Side-chain preferences of a nanobody designed against Cas2

The target is the CRISPR-associated endoribonuclease Cas2 from Bacillaceae: MRSEMLQRKYYLICYDIENTKKRNKLAKWLLNYGIRVQKSVFEAYLSERDLEEMMQGAKPFIENGDSLRVYELTSEAYRNKRVIGEQLDYLPWENVII

The starting binder is a 125-residue nanobody: QVQLVESGGGSVQAGGSLRLSCAASGNIDKVRTMGWFRQGPGKEREGVASIWLTFNKTYYTDSVKGRFTISQDNAKNTIYLQMNSLKPEDTAMYFCAGVERFEEDWSNPDNYDYWGRGTQVTVSS

Structure prediction before any mutation:
């Protein structure tokens, strides 16, 4: 049974990484923590401990001029998001990037 | 470190229904994706349905859309496959699978690390 100290929160994770190999490695790392909703945007539902682990593992992929941003979302904010277009950004990313 | 046990297989007439269960045990805290695969005689194992557990997002192969439903019960560490309007073509050994990431290429069996032994589903005409 999980304790309240392991309470999870929603996060929006956005990155801008110039080097393609490092960008792809960061994306693979992030799949351990969340789902890709845009080319360089993930959504995650994490405890504080898992968030810290995710951020530490992301550091090797960030070089000068690169960035990774994490925004905490309330449950209400996450539930009330609006989407225009199809949610194809979940499925075909690996098949199409040129 | 993760054990998956399927149940609920059996024989039914075409048009019938079955519900498969897959109970997960062991070090399951980091399992992110679970799914159902099936294998008919002389065929390769194919993806049927998958679920991203935390986000409750589901995926289905085209041949089962509208007929099969994957679901989860987190309190029981179990996923289900409700199979309705069964056809003889659905006859196969059904396997539960799991992996410790949110897998984007959900239907590829090579992407899953944990497997059950399977449960047989036979649909007669």
């Amino acid at each position: 049974m999980r304790s309240e100290m392991l309470q999870r929160k929603y996060y929006l994770i956005c990155y801008d990484i110039e080097n393609t190999k490092k960008r792809n490695k960061l994306a693979k790392w992030l799949l351990n923590y969340g789902i890709r909703v845009q080319k360089s945007v993930f959504e995650a539902y994490l405890s504080e401990r898992d968030l810290e682990e995710m951020m530490q593992g992301a550091k090797p992929f960030i070089e000068n001029g690169d960035s990774l941003r994490v925004y905490e979302l309330t449950s209400e904010a996450y539930r009330n998001k609006r989407v225009i277009g199809e949610q194809l950004d979940y499925l075909p990313w690996e098949n199409v990037i040129i | 470190q993760v054990q998956l046990v399927e149940s609920g297989g059996g024989s039914v007439q075409a048009g019938g229904s079955l519900r498969l269960s897959c109970a997960a045990s062991g070090n399951i805290d980091k399992v992110r994706t679970m799914g159902w695969f099936r294998q008919g005689p002389g065929k390769e194992r194919e993806g049927v349905a998958s679920i991203w557990l935390t986000f409750n997002k589901t995926y289905y192969t085209d041949s089962v859309k509208g007929r099969f439903t994957i679901s989860q019960d987190n309190a029981k560490n179990t996923i289900y496959l409700q199979m309705n309007s069964l056809k003889p073509e659905d006859t196969a050994m059904y396997f539960c699978a799991g992996v410790e990431r949110f897998e984007e290429d959900w239907s590829n069996p090579d992407n899953y690390d944990y497997w059950g032994r399977g449960t047989q589903v036979t649909v007669s005409s």

The site centres on target Ile35, a strand residue touched by binder Trp52 and Phe55 in CDR2 and Phe102 in CDR3. Around it lie the target's helical residues Leu31 to Tyr33 and strand residues Arg36, Ala44 and Tyr45. Numbering is sequential along each chain and follows no antibody scheme. All structures and binding effects are computed rather than measured, and may be mistaken.

The first mutant is Thr54Tyr+Arg101Tyr. Binder Thr54, in CDR2, rests against target Tyr45, while Arg101, in CDR3, grazes target Leu31 and Asn32. Carrying both mutations, the nanobody is predicted to bind far more weakly than the starting design. No reliable complex emerges. Two added rings may crowd the interface, and neither is kept.

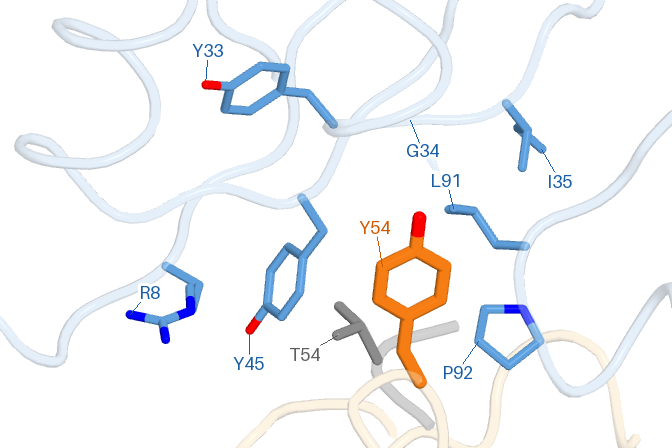
Thr54Tyr near target Ile35 and Tyr45, with the old side chain gray, the new one orange and target residues blue. In every panel, a dashed line is a polar contact in that particular model; the text counts only contacts that most of the models share.

Trp52Phe changes a binder ring that lies against target Ile35. Introduced into the starting design, it produces a predicted gain in binding and is carried forward. Phe52 still meets Ile35, the binder shifts, and its Phe55 now also reaches target Glu43. The smaller ring may let this version of CDR2 settle differently.

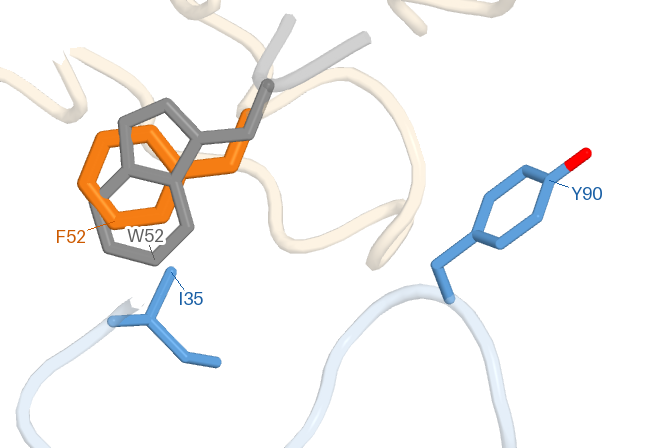
Trp52Phe beside target Ile35 and Tyr90.

Phe52Val+Phe55Val+Arg101Pro+Phe102Leu alters binder Arg101 and the phenylalanines around target Ile35. Phe55 also touches target Glu43, Ala44 and Tyr78, while Phe102 covers target Tyr33 and Gly34 and shares a backbone hydrogen bond with Leu31. The modelled grip loosens greatly, and the mutant is dropped. Its placement is uncertain, but smaller side chains could leave gaps and proline could distort CDR3.

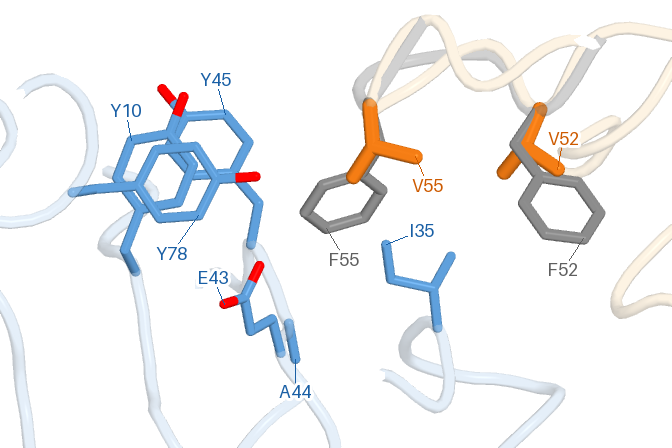
Phe55Val and Phe52Val, laid onto the earlier pose, near target Ile35, Ala44 and Tyr78.

Phe52Leu+Asn56Gly changes a contact with target Ile35 and a CDR2 residue that has no consistent partner. Our model estimates that binding is about unchanged, so the pair is not adopted. Leu52 keeps the Ile35 contact in a shifted pose, and Gly56 finds no partner. Position 52 apparently need not be aromatic.

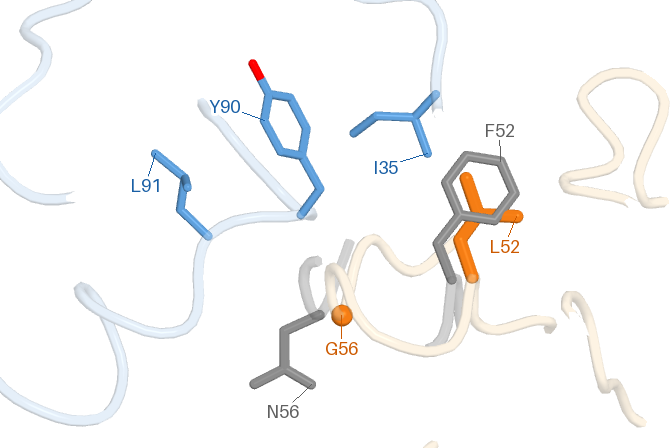
Phe52Leu+Asn56Gly near target Ile35, Tyr90 and Leu91.

Phe52Ile+Phe102Met replaces one ring on target Ile35 and another spanning Tyr33 to Ile35. The predicted takeaway is that binding deteriorates sharply, and the best design so far stands. The mutant cannot be placed reliably. Both replacements are nonpolar, so hydrophobicity alone seems insufficient at one or both positions.

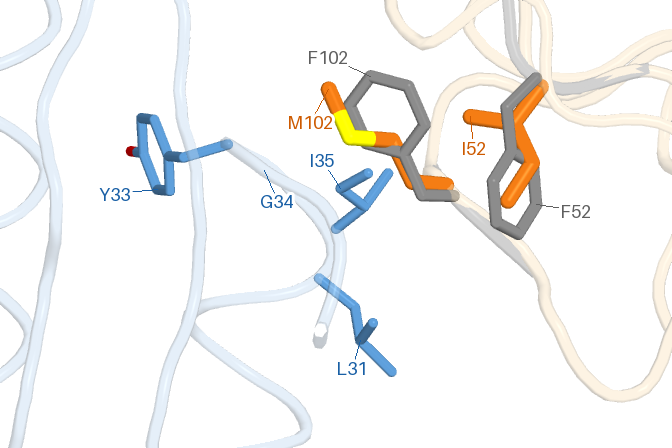
Phe52Ile+Phe102Met, laid onto the earlier pose, near target Tyr33 and Ile35.

Phe52Asn+Phe55Leu+Arg101Lys+Phe102Ile again changes the rings around target Ile35 and the arginine beside target Asn32. With these mutations, the nanobody is expected to bind much more weakly than the best design so far, and they are discarded. No clear pose results. Lysine preserves the charge, making lost ring packing the likelier cause.

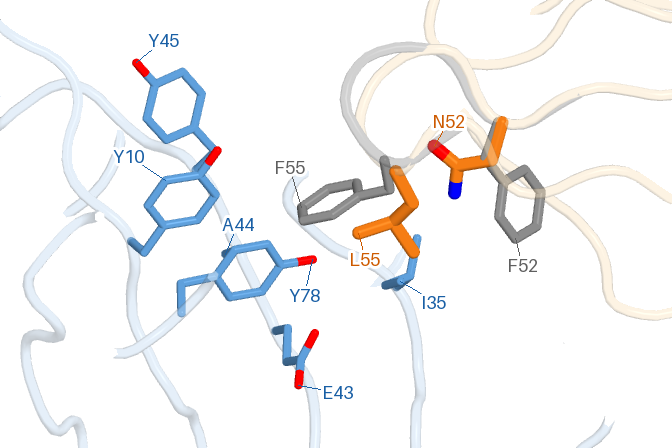
Phe55Leu and Phe52Asn, laid onto the earlier pose, near target Ile35, Ala44 and Tyr78.

Arg32Gln+Arg101Val replaces binder arginines in CDR1 and CDR3 that both brush target Asn32. Introduced into the best design so far, the pair produces a large predicted loss in binding and is not kept. The complex is no longer well defined, which such light contacts do not explain.

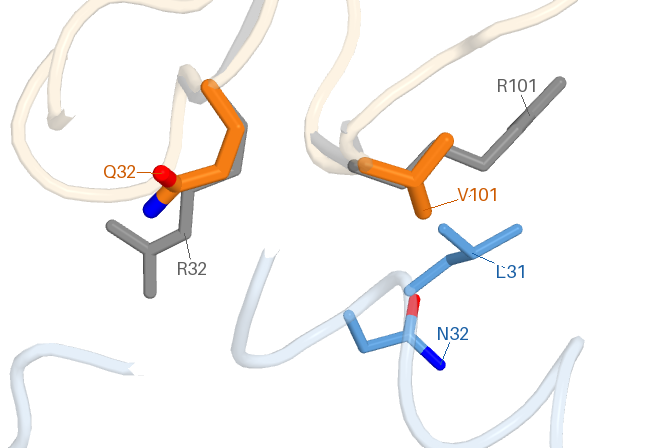
Arg32Gln+Arg101Val, laid onto the earlier pose, beside target Leu31 and Asn32.

Phe52Asn+Phe102Gly alters the binder rings that together cover target Tyr33, Gly34 and Ile35. The computed grip loosens severely, and both phenylalanines stay. There is no dependable pose to inspect, but a polar amide and a glycine would probably cover this largely nonpolar patch poorly.

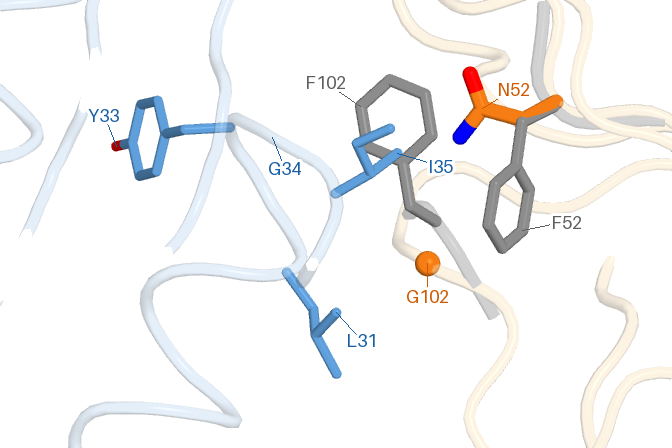
Phe52Asn+Phe102Gly, laid onto the earlier pose, near target Tyr33, Gly34 and Ile35.

Phe52Leu+Thr54Lys+Phe55Gly+Glu100Met changes the CDR2 residues on target Ile35 and Tyr45, plus a CDR3 glutamate that skims target Asn32. Our model estimates greatly diminished binding, with no settled pose, and the mutant is set aside. Leu52 was tolerated earlier, so suspicion falls on the other mutations, particularly removal of the Phe55 ring.

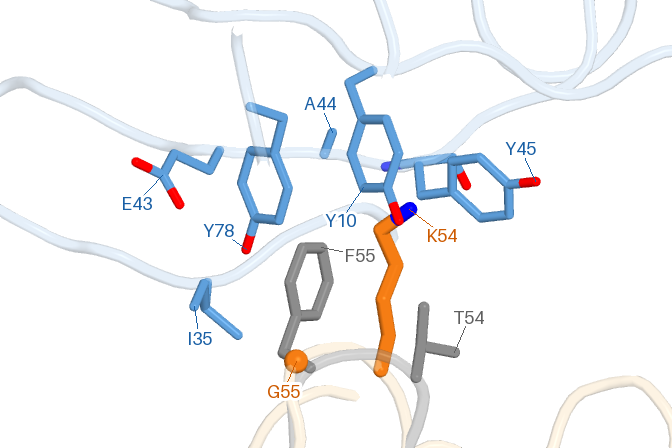
Phe55Gly and Thr54Lys, laid onto the earlier pose, near target Ile35, Tyr45 and Tyr78.

In Phe55Gln+Asn56Tyr+Lys57His+Glu100Ala, only Phe55 starts with substantial contacts, lying among target Ile35, Glu43, Ala44 and Tyr78. The upshot is that predicted binding deteriorates steeply, and nothing is retained. Gln55 touches target Ala44 and hydrogen-bonds to Tyr78 but leaves Ile35 and Glu43. Binder His57 reaches Ile35, while Tyr56 and Ala100 add nothing. The new contacts probably cannot replace the ring's packing.

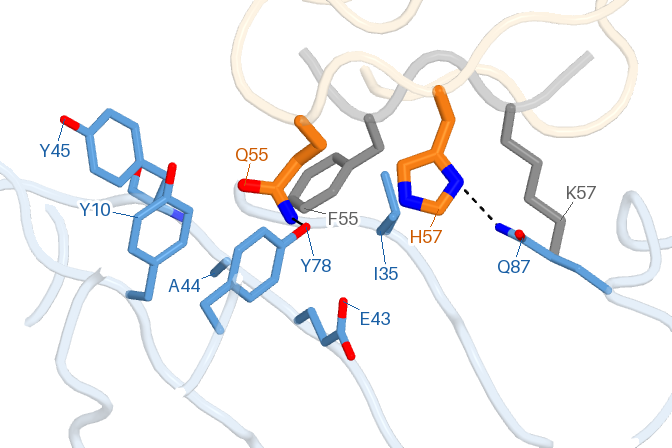
Phe55Gln and Lys57His near target Ile35, Ala44 and Tyr78.

Phe55Trp+Phe102Ile changes the same CDR2 ring and the CDR3 ring over target Tyr33 to Ile35. Carrying this pair, the nanobody is predicted to be a far weaker binder, so the best design so far remains. Trp55 packs broadly and hydrogen-bonds to target Tyr78, while Ile102 keeps the backbone bond to target Leu31 but loses Tyr33. The binder shifts, gaining a salt bridge from its Lys30 to target Glu53 and losing the one from its Glu104 to target Arg36. Poorer seating of CDR3 may outweigh the gains.

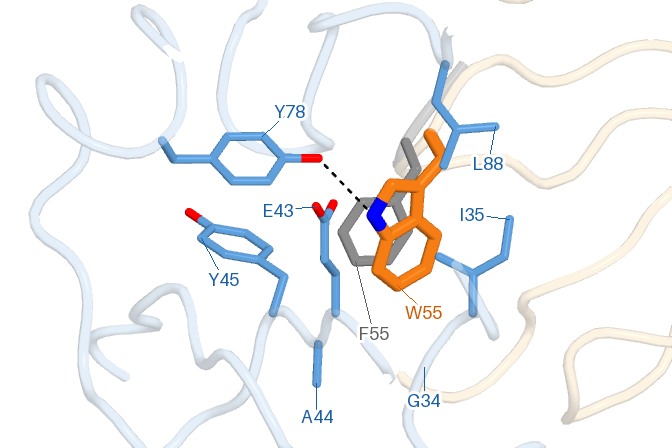
Phe55Trp among target Gly34, Ile35, Glu43, Ala44 and Tyr78.

Thr54Ile+Lys57Ile replaces the threonine on target Tyr45 and a CDR2 lysine without a stable contact. Introduced into the best design so far, the pair produces a predicted gain in binding and is carried forward. In a shifted pose, Ile54 stays on Tyr45 and Ile57 meets Leu88 in a target loop. Both plausibly suit these hydrophobic partners, although their contributions cannot be separated.

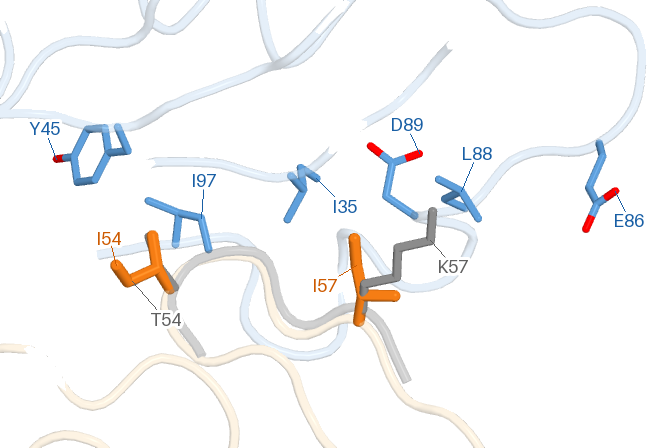
Thr54Ile+Lys57Ile near target Ile35, Tyr45 and Leu88.

Glu104Tyr changes the CDR3 residue that lies against target Leu31 and forms a salt bridge with Arg36. The modelled grip neither tightens nor loosens appreciably, and Glu104 stays. Tyr104 touches target Leu31 and Trp93 and hydrogen-bonds to the Arg36 backbone, while a shift lets binder Arg32 bond to the backbone of target Asn32. These contacts may offset the lost charge pair.

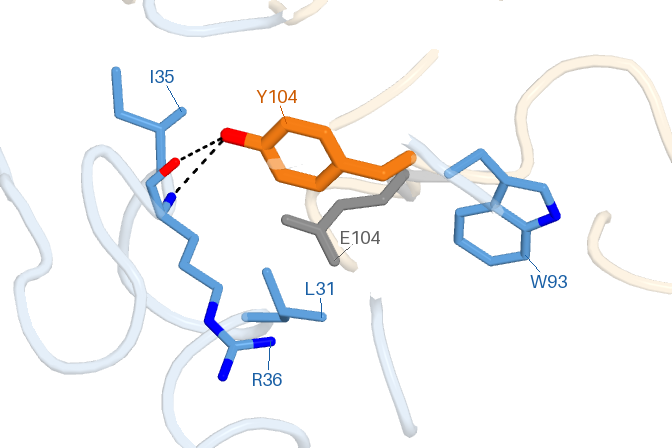
Glu104Tyr, with the old binder laid onto the new pose, near target Leu31, Arg36 and Trp93.

Phe52Trp restores the original residue against target Ile35. Our model estimates essentially no change in binding, and Phe52 is retained. Tryptophan makes the same contact as the pose adjusts. The earlier advantage of phenylalanine therefore seems to depend on its CDR2 neighbours, which have since changed.

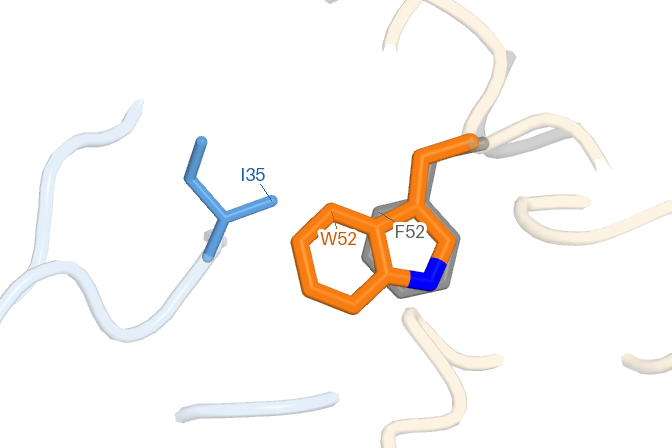
Phe52Trp beside target Ile35.

Lys30Arg+Asn56Gly+Thr58Tyr+Phe102Tyr spans all three CDRs. Binder Lys30 grazes target Glu53, Asn56 brushes target Leu91 and Asn95 to Ile97, Thr58 just reaches target Leu91, and Phe102 covers target Tyr33 to Ile35. The takeaway is that predicted binding improves, and all four are kept. Arg30 forms a salt bridge with Glu53. Gly56 and Tyr58 make backbone hydrogen bonds with target Leu91 and Asp89, respectively, and Tyr58 lies along target Asp89 to Leu91. Tyr102 preserves the old contacts and adds packing against target Leu31. Elsewhere, binder Ile51 meets target Leu91, Ile57 meets target Ile35, and framework Asn74 bonds to the backbone of target Ile97. Closer pairing with the target loop probably contributes, but no single mutation can be credited.

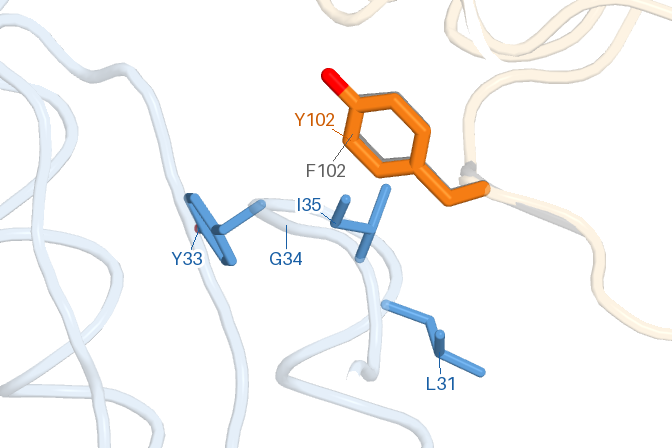
Phe102Tyr beside target Leu31, Tyr33, Gly34 and Ile35.

Asp110Glu lengthens a CDR3 side chain with no lasting target contact. Carrying it, the nanobody is expected to bind about as well as the best design so far, which stands. Glu110 also finds no partner, consistent with a conservative change outside the interface.

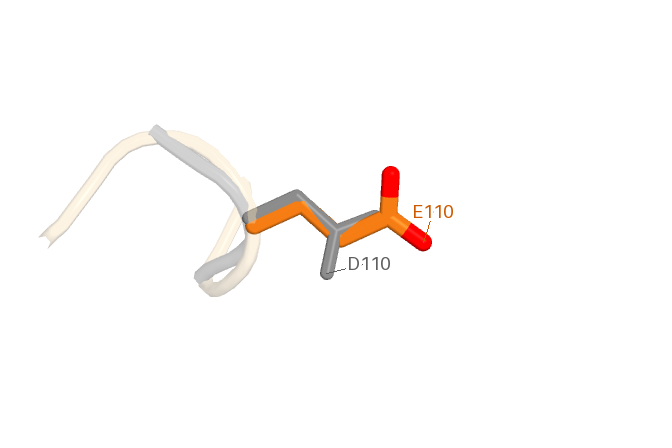
Asp110Glu, with no target residue close enough to be drawn.

Ile54Val+Ile57Tyr+Tyr58Met+Arg101Tyr alters the CDR2 contacts with target Tyr45, Ile35 and Leu88 to Leu91, plus the arginine near target Asn32. Introduced into the best design so far, it produces a predicted loss in binding and is dropped. Val54 retains target Tyr45, Tyr57 retains target Ile35 and Leu88 but not Tyr90, and Tyr101 settles against target Asn32. Met58 disengages, and the shifted binder loses its hydrogen bonds to target Asp89, Leu91 and Ile97. Release of this loop is the likely cost.

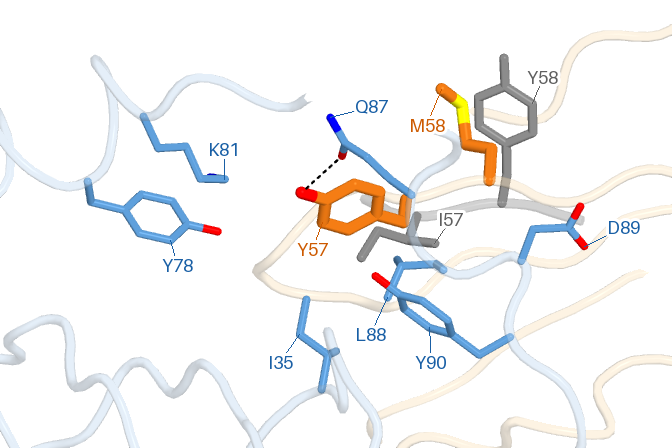
Ile57Tyr and Tyr58Met near target Ile35, Leu88, Asp89 and Tyr90.

Phe52Met+Ile54Thr+Phe55Ile+Tyr58Phe changes the CDR2 face that meets target Ile35, Ala44, Tyr45, Tyr78 and Asp89 to Leu91. The predicted grip loosens drastically, and the mutant is discarded. No trustworthy pose remains, though reduced packing around Ile35 and Tyr45 is a plausible cause.

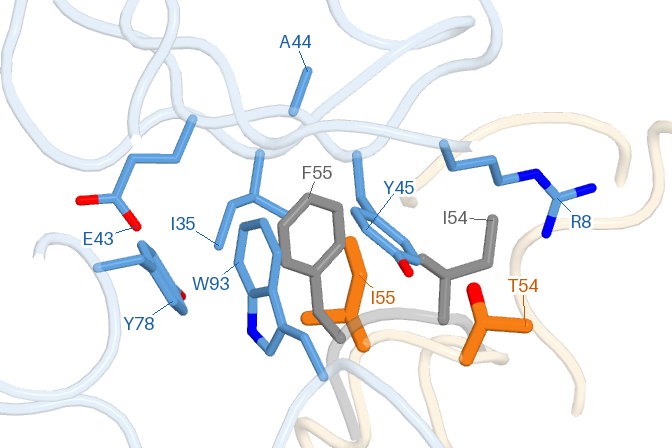
Phe55Ile and Ile54Thr near target Ile35, Ala44, Tyr45 and Tyr78.

The best design overall carries Lys30Arg+Trp52Phe+Thr54Ile+Asn56Gly+Lys57Ile+Thr58Tyr+Phe102Tyr. Its interface is modelled with confidence, and it is predicted to bind far better than the starting nanobody.

Its sequence is: QVQLVESGGGSVQAGGSLRLSCAASGNIDRVRTMGWFRQGPGKEREGVASIFLIFGIYYYTDSVKGRFTISQDNAKNTIYLQMNSLKPEDTAMYFCAGVERYEEDWSNPDNYDYWGRGTQVTVSS

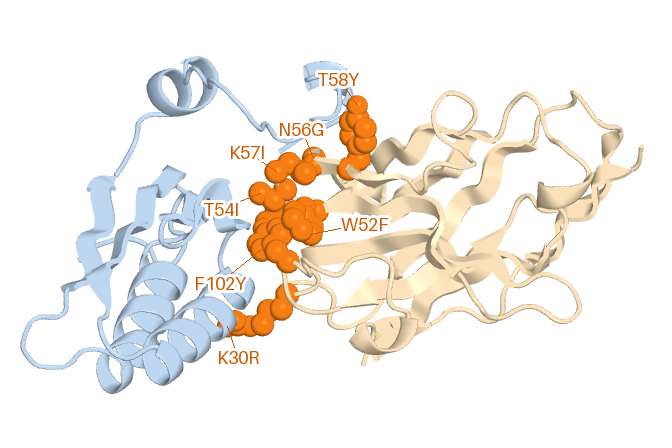
The final complex, with the target pale blue, the binder pale orange and side chains that differ from the start as orange spheres.

The predictions favor a binder that surrounds target Ile35 with hydrophobic side chains, notably phenylalanine at position 55 and phenylalanine or tyrosine at 102. Binder position 52 is more permissive, accepting phenylalanine, leucine or tryptophan depending on context. Isoleucines at 54 and 57 are favored as a pair, facing target Tyr45 and Leu88. Binder Gly56 and Tyr58, whose backbones pair with the target loop at Asp89 to Leu91, are favored in combination with Tyr102 and with Arg30 opposite target Glu53. Either glutamate or tyrosine serves at binder position 104, beside target Arg36.

The predictions disfavor replacing binder Phe55, removing the ring at 102 or giving up the loop contacts of Tyr58. Every mutant lacking binder Arg101 also fares worse, despite that residue's light contacts. All these losses come from combined mutations, so the cost of each alone remains an inference.